Engineer: The target is a plasmid pRiA4b ORF-3 family protein from an Actinomycetes bacterium.

Target sequence: MAAETYVFRAGLGGFRGVSRKLAVRNDETLADLHQLLQFAFEWDDDHLYSFWLSGTFWDRQPGSEYTCPSPWPEPGVRSARVRLDRLGLRVGQKIAYVFDFGDEWRVRLTLAEIRPASAGACPPILDSRGEAPPQYGYDDEELAETA

Starting minibinder: QIDEEDLDDYLLVRFAFVLVNADGETIRIFIFLLIDREEYEENEEEFEEFIEAIFEALKEKAKEFADELGYDLLKSGAKISPNPAAFFRRRRRR

Modelled complex:
């Protein structure tokens, strides 16, 4: 079957008006989505990251968390090296994502649309709103974290 | 003494532990290790076993620390970062 395109809206937590609309193929992985998120929000230093398919950040519910691929897996946590089309995602589904467990960049993802293969190829970034903030603060360790 | 130019000769290993209590308050612990890039690339399996041993020891210490504080270990992880120079540029804050 020809590849479908999953279209996500990605809102950056704490930064109203900063969002991206992202296109990934159904046969791409959560790890590929992570790479696209880094590109879209202009993060150039890579960190540990996780997704929660429950839509709740730091959810302890078993089976919710998919974390960055590693030779040192955490028991009971799945790898983000998993195809999107094997996750049972449906339009409207919310997914929580954290990049950098220290500075905790939160992204709230919504699967907005699944485009059929007949729609053709999409660029990976379909829409970009607001400037991405700097990955790190300038002078303040206490730069306010946003909710 | 390692200056910023020499950081390209290294990989950065990041260890992270997130502790949480019943009220949802968190404590975050990070440990960093620099390893020689060429040595790692020539001896990947040996270094990955070494890193695993360190990670497991740190995880046990994190669990002990959590128990003493009335916290649980919510998340543990280890990752090799290929670009330690970017890490140290960020830490300068300017």
């Amino acid at each position: 079957m020809a590849a479908e395109t999953y279209v996500f809206r990605a809102g950056l937590g704490g930064f109203r008006g900063v969002s991206r609309k992202l296109a990934v193929r159904n046969d791409e992985t959560l790890a590929d989505l992570h790479q696209l998120l880094q590109f879209a929000f202009e993060w150039d230093d890579d960190h540990l990251y996780s997704f929660w398919l429950s839509g709740t950040f730091w959810d302890r519910q078993p089976g919710s968390e998919y974390t960055c691929p590693s030779p040192w897996p955490e028991p009971g946590v799945r790898s983000a090296r998993v195809r999107l089309d094997r996750l049972g995602l449906r339009v409207g589904q919310k997914i929580a994502y954290v990049f950098d467990f220290g500075d905790e960049w939160r992204v709230r993802l919504t699967l907005a649309e699944i485009r059929p293969a007949s729609a053709g190829a999409c660029p990976p970034i379909l829409d970009s709103r607001g400037e991405a903030p700097p990955q790190y603060g300038y002078d303040d360790e206490e730069l306010a974290e946003t909710a | 003494q390692i200056d910023e130019e020499d950081l390209d000769d290294y990989l950065l290993v990041r260890f992270a532990f997130v502790l949480v209590n019943a009220d949802g308050e968190t404590i975050r612990i990070f440990i960093f290790l620099l390893i020689d890039r060429e040595e790692y690339e020539e001896n990947e399996e040996e270094f990955e076993e070494f890193i695993e041993a360190i990670f497991e020891a740190l995880k046990e210490k994190a669990k002990e620390f959590a128990d003493e504080l009335g916290y649980d270990l919510l998340k543990s992880g280890a990752k090799i970062s290929p670009n330690p120079a970017a890490f140290f540029r960020r830490r300068r804050r300017r």

Analyst: All structures and binding outcomes here are computed, with nothing measured.

Engineer: What does K75→R do in the binder's third strand?

Analyst: The modelled interaction is about as strong as before, so the starting design remains the reference. Arginine keeps lysine's salt bridge to target E65, hydrogen bond to T67 and packing against W58 and F101, though the salt bridge to E74 goes. Either long, positive side chain seems to fit.

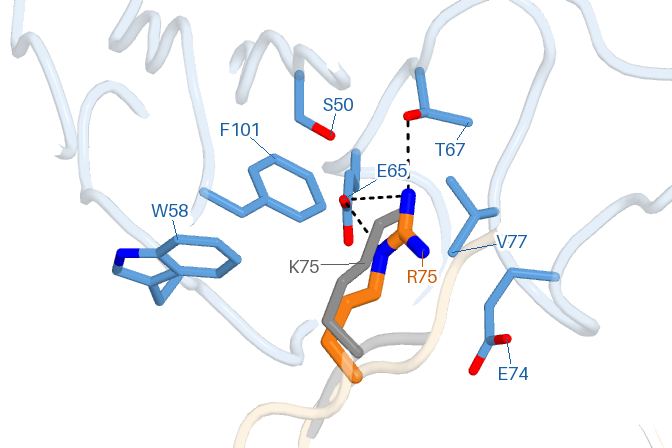
Binder K75→R near target W58, E65, T67 and F101, with the old side chain gray, the new one orange and target residues blue. These views use one predicted model apiece and draw its polar contacts as dashes; the text counts only contacts that most of the models share.

Engineer: Next door, L74→D + F87→R?

Analyst: The pair is expected to reduce affinity and is dropped. L74 rests against target W58 and R60, while F87, in the fourth helix, only grazes D45. Aspartate may be a poor substitute for a greasy contact, but the new binding arrangement is too uncertain to blame either edit.

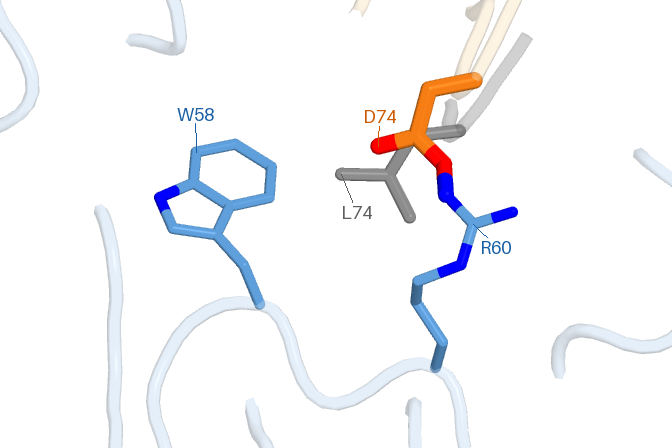
Binder L74→D with target W58 and R60.

Engineer: How about R14→E + T26→R, in the first and second strands?

Analyst: These are expected to enhance affinity and become the reference. Glutamate gives up arginine's salt bridge to target D45 and lies near the like-charged D100, but still hydrogen-bonds to H47. T26 has no steady partner, whereas arginine reaches target W58 and pairs with E104, despite the positive R106 nearby. Binder D72 also pairs with target R60. The added contacts may outweigh the losses, though neither edit is isolated.

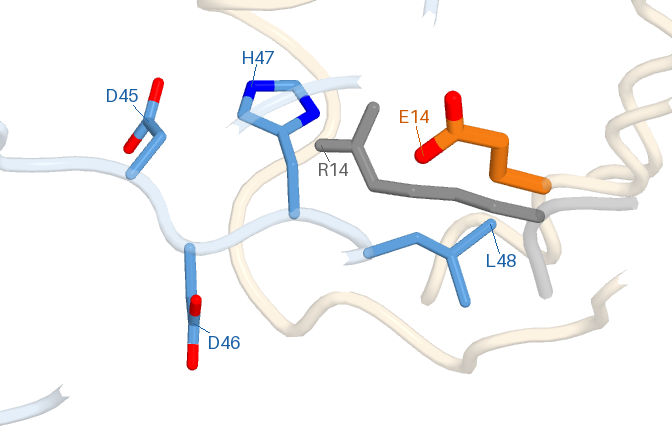
Binder R14→E beside target D45, D46, H47 and L48.

Engineer: And K79→R, in the third strand?

Analyst: Predicted affinity holds steady, and the reference keeps lysine. The salt bridge moves from target D46 to D45, and arginine adds backbone hydrogen bonds, while binder K75 and S76 lose links to target E74. This acidic loop appears to accept either positive residue.

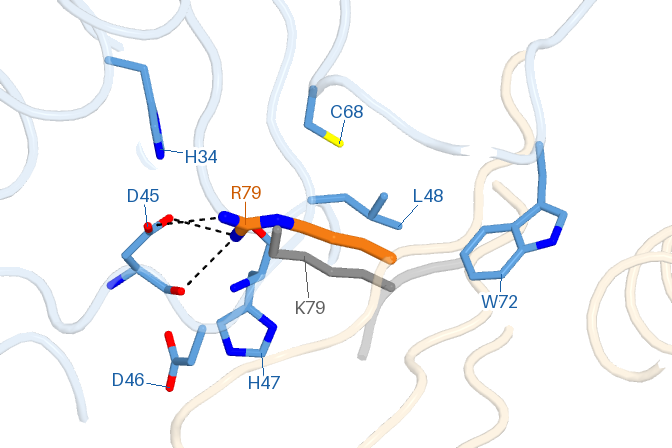
Binder K79→R near target D45, D46, H47, L48 and C68.

Engineer: What about R28→E + K79→Q?

Analyst: The modelled interaction gets weaker, so neither is kept. In the second strand, R28 pairs with target E104, and glutamate turns that attraction into a meeting of like charges. Glutamine still lies against target H47 and L48 but loses the salt bridge to D46. Both edits plausibly hurt on this acidic surface.

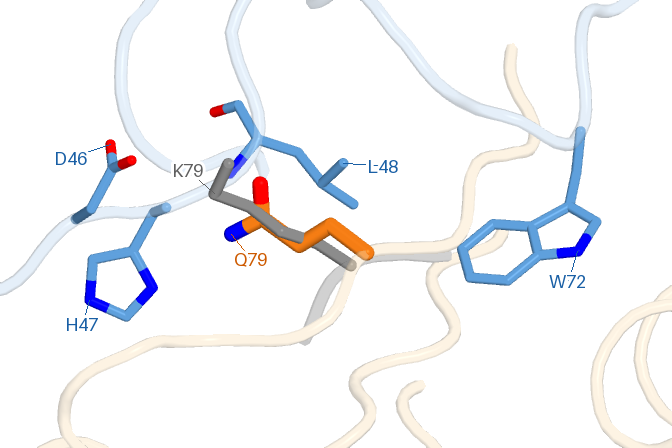
Binder K79→Q with target D46, H47 and L48.

Engineer: Further along the second strand, F30→Q?

Analyst: The modelled interaction gets much stronger, making this the reference. Phenylalanine sits against target F101 and G102. Glutamine keeps the G102 contact and hydrogen-bonds to D100, whose carboxylate is a natural partner for an amide. Meanwhile, binder A16 meets target F101, and binder E14 bonds to the target's L48 backbone. The smaller polar side chain probably lets this region seat better.

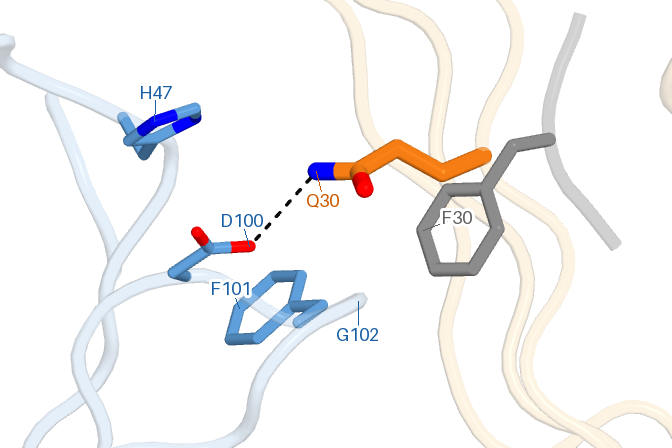
Binder F30→Q beside target H47, D100, F101 and G102.

Engineer: Now I80→F, in the third strand?

Analyst: Expected affinity is essentially unchanged, so isoleucine stays. Both residues touch target W72, and the ring also reaches P71. The extra hydrophobic bulk seems to add little.

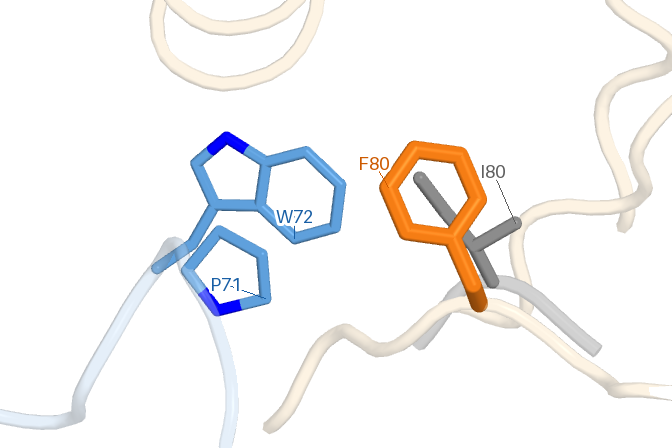
Binder I80→F with target P71 and W72.

Engineer: What happens with E14→H + K79→Q?

Analyst: They are expected to reduce affinity sharply and are discarded. Histidine touches target H47 but lacks glutamate's hydrogen bonds to that residue and the L48 backbone. Glutamine loses the D46 salt bridge and retains only L48. Binder Q30 also lets go of target D100, suggesting that these polar contacts support one another.

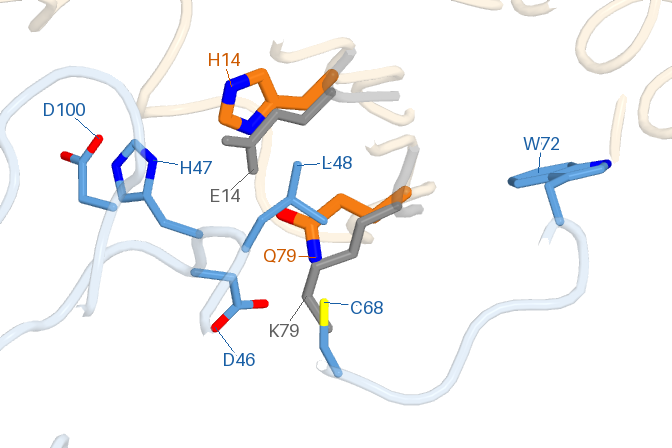
Binder E14→H + K79→Q near target D46, H47, L48 and D100.

Engineer: And R26→K + A86→K?

Analyst: The modelled interaction stays about level, and the reference stands. Lysine 26 keeps the contact with target W58 but loses the E104 salt bridge. In the fourth helix, alanine touches target D45, while lysine merely brushes D44 and D45. The lost bridge may be dispensable, unless the other edit compensates.

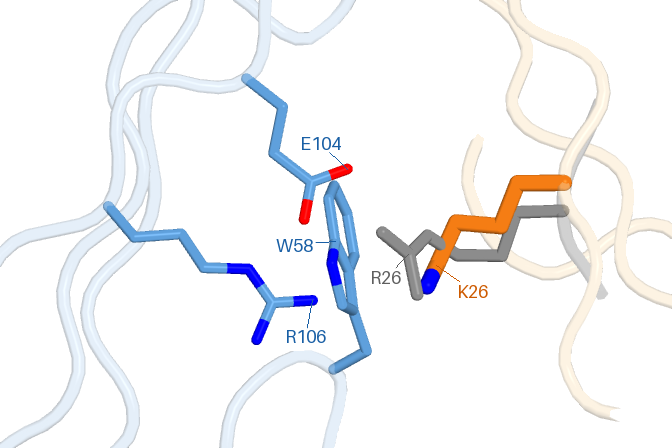
Binder R26→K with target W58, E104 and R106.

Engineer: In the third helix, E48→P + F55→E?

Analyst: Here the modelled interaction gets weaker, and both are set aside. The original residues both lean on target W72. Proline makes a backbone hydrogen bond to it instead, and glutamate 55 scarcely reaches it. Uncovering the tryptophan is a likely cost, and proline could also strain the helix.

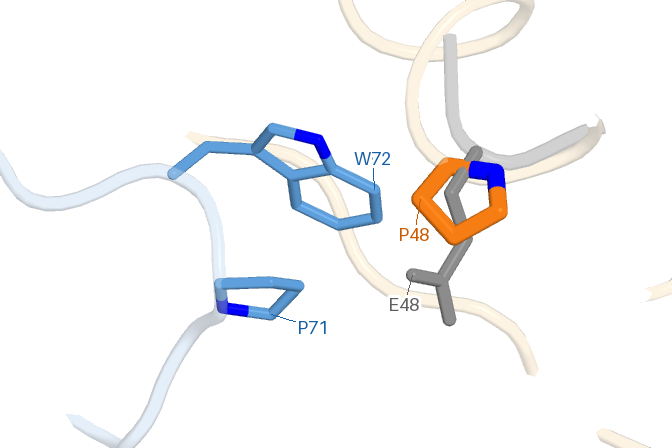
Binder E48→P beside target P71 and W72.

Engineer: What of Q30→W + K79→Q?

Analyst: That combination is expected to reduce affinity, so the reference stays. Tryptophan touches target G102 without the hydrogen bond to D100, and glutamine 79 again forfeits the D46 salt bridge. Every design with K79→Q so far is predicted to be weaker, which hints that the charge matters, but each carries a second edit.

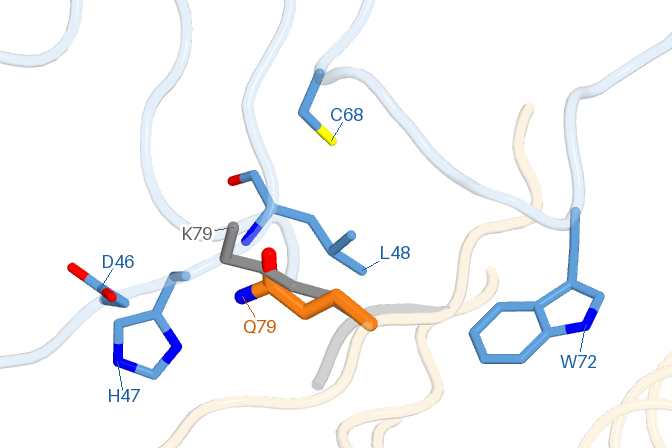
Binder K79→Q near target D46, H47, L48 and C68.

Engineer: How does K75→W + A86→N fare?

Analyst: The modelled interaction gets far weaker, and neither carries forward. Tryptophan contacts target L48, W58 and F101 and hydrogen-bonds to S50 and E65, but sacrifices the E65 and E74 salt bridges and the T67 hydrogen bond. Asparagine trades alanine's contact with target D45 for a glancing one with D44. Losing the charge at 75 is the likelier cause, though it is not isolated.

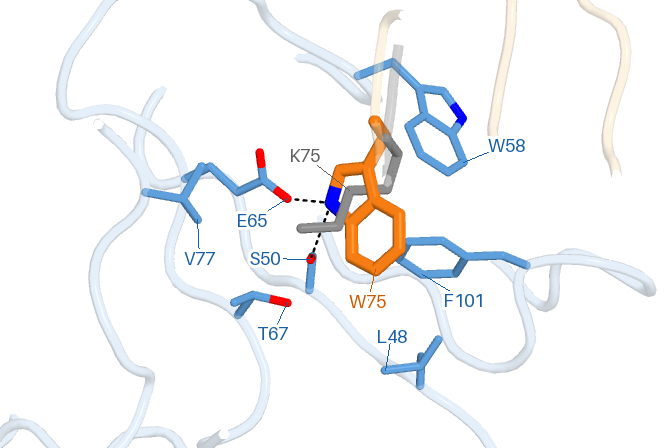
Binder K75→W among target L48, S50, W58, E65, T67 and F101.

Engineer: Back in the third helix, E48→N?

Analyst: No real change in affinity is expected, and glutamate is retained. Asparagine rests on target W72 just as glutamate does, so the negative charge appears unnecessary.

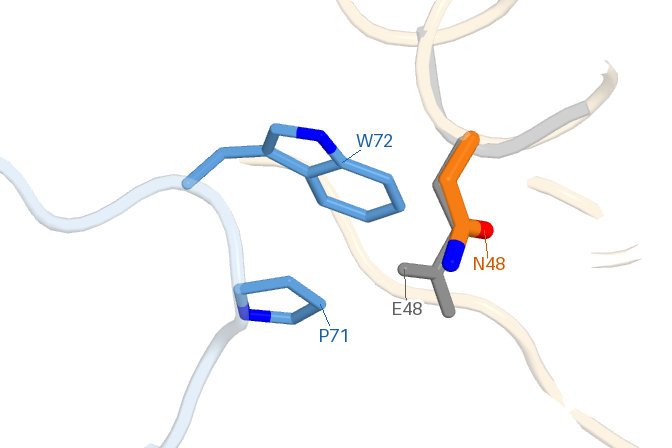
Binder E48→N with target P71 and W72.

Engineer: What about A78→M + R90→V?

Analyst: Together they are expected to reduce affinity and are not adopted. In the third strand, methionine still touches target W72 but loses alanine's backbone hydrogen bond to S70. In the fourth helix, valine lacks arginine's contact with target Y136. The binder shifts, and its I51 and F55 leave target W72, perhaps because methionine crowds that spot.

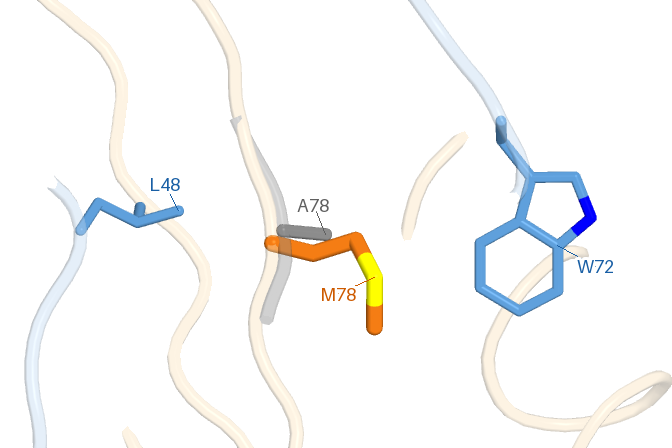
Binder A78→M near target L48 and W72.

Engineer: And R28→T + K75→R?

Analyst: The modelled interaction gets stronger, and this becomes the reference. Threonine gives up the salt bridge to target E104 but nestles against F101 and G102, hydrogen-bonding to the F101 backbone. Arginine 75 keeps target E65 and T67, gains V77, and loses W58 and the E74 salt bridge. Binder V18 now reaches target F101 too. K75→R alone is neutral in the first round, which points toward threonine, although the surrounding design has since changed.

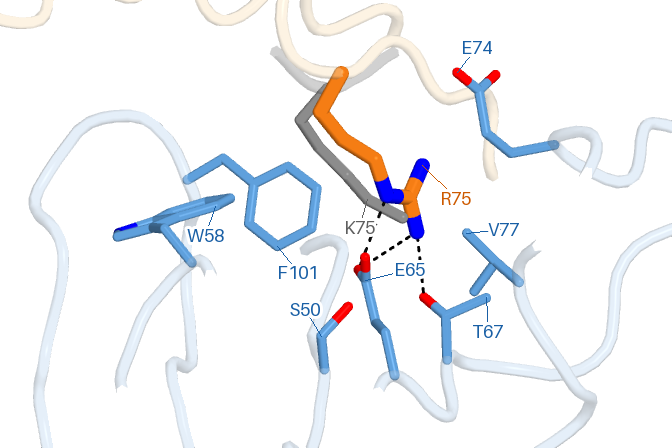
Binder K75→R among target W58, E65, T67, E74, V77 and F101.

Engineer: What does D72→S + I80→V do?

Analyst: Predicted affinity is much the same, so the reference is unchanged. Neither residue at binder position 72, in the third strand, has a steady partner here. Valine preserves the contact with target W72, apparently needing less bulk than isoleucine provides.

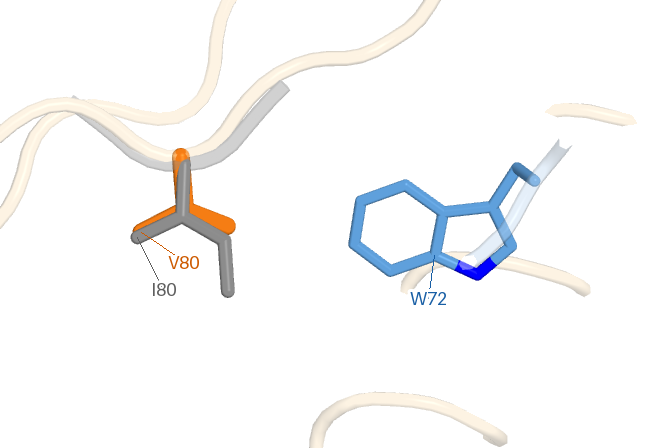
Binder I80→V beside target W72.

Engineer: Which design comes out best overall?

Analyst: The one carrying R14→E + T26→R + R28→T + F30→Q + K75→R, which is expected to bind far more strongly than the start.

Final sequence: QIDEEDLDDYLLVEFAFVLVNADGERITIQIFLLIDREEYEENEEEFEEFIEAIFEALKEKAKEFADELGYDLLRSGAKISPNPAAFFRRRRRR

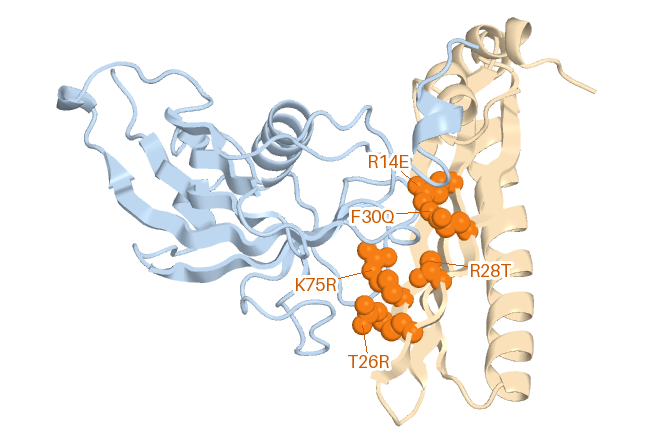
The final complex, with the target pale blue, the binder pale orange and side chains that differ from the start as orange spheres.

Engineer: So what does this target want from a binder?

Analyst: The predictions favor polar partners for its loops: glutamine at binder position 30 for target D100, the clearest single gain, glutamate at 14 for H47 and the L48 backbone, and probably threonine at 28 for F101. They favor lysine or arginine at 75, facing target E65, and at 79, facing D45 and D46. A long side chain at 26 reaches target W58, as do binder V18 and L74. Target W72 is best kept covered by binder I51, F55, a small residue at 78 and a hydrophobic one at 80, where size is flexible.

They disfavor an aromatic ring at 30. On the weaker evidence of paired edits, also avoid removing the charge at 75 or 79, acidic residues at 28, 55 or 74, histidine at 14, proline at 48 and extra bulk at 78.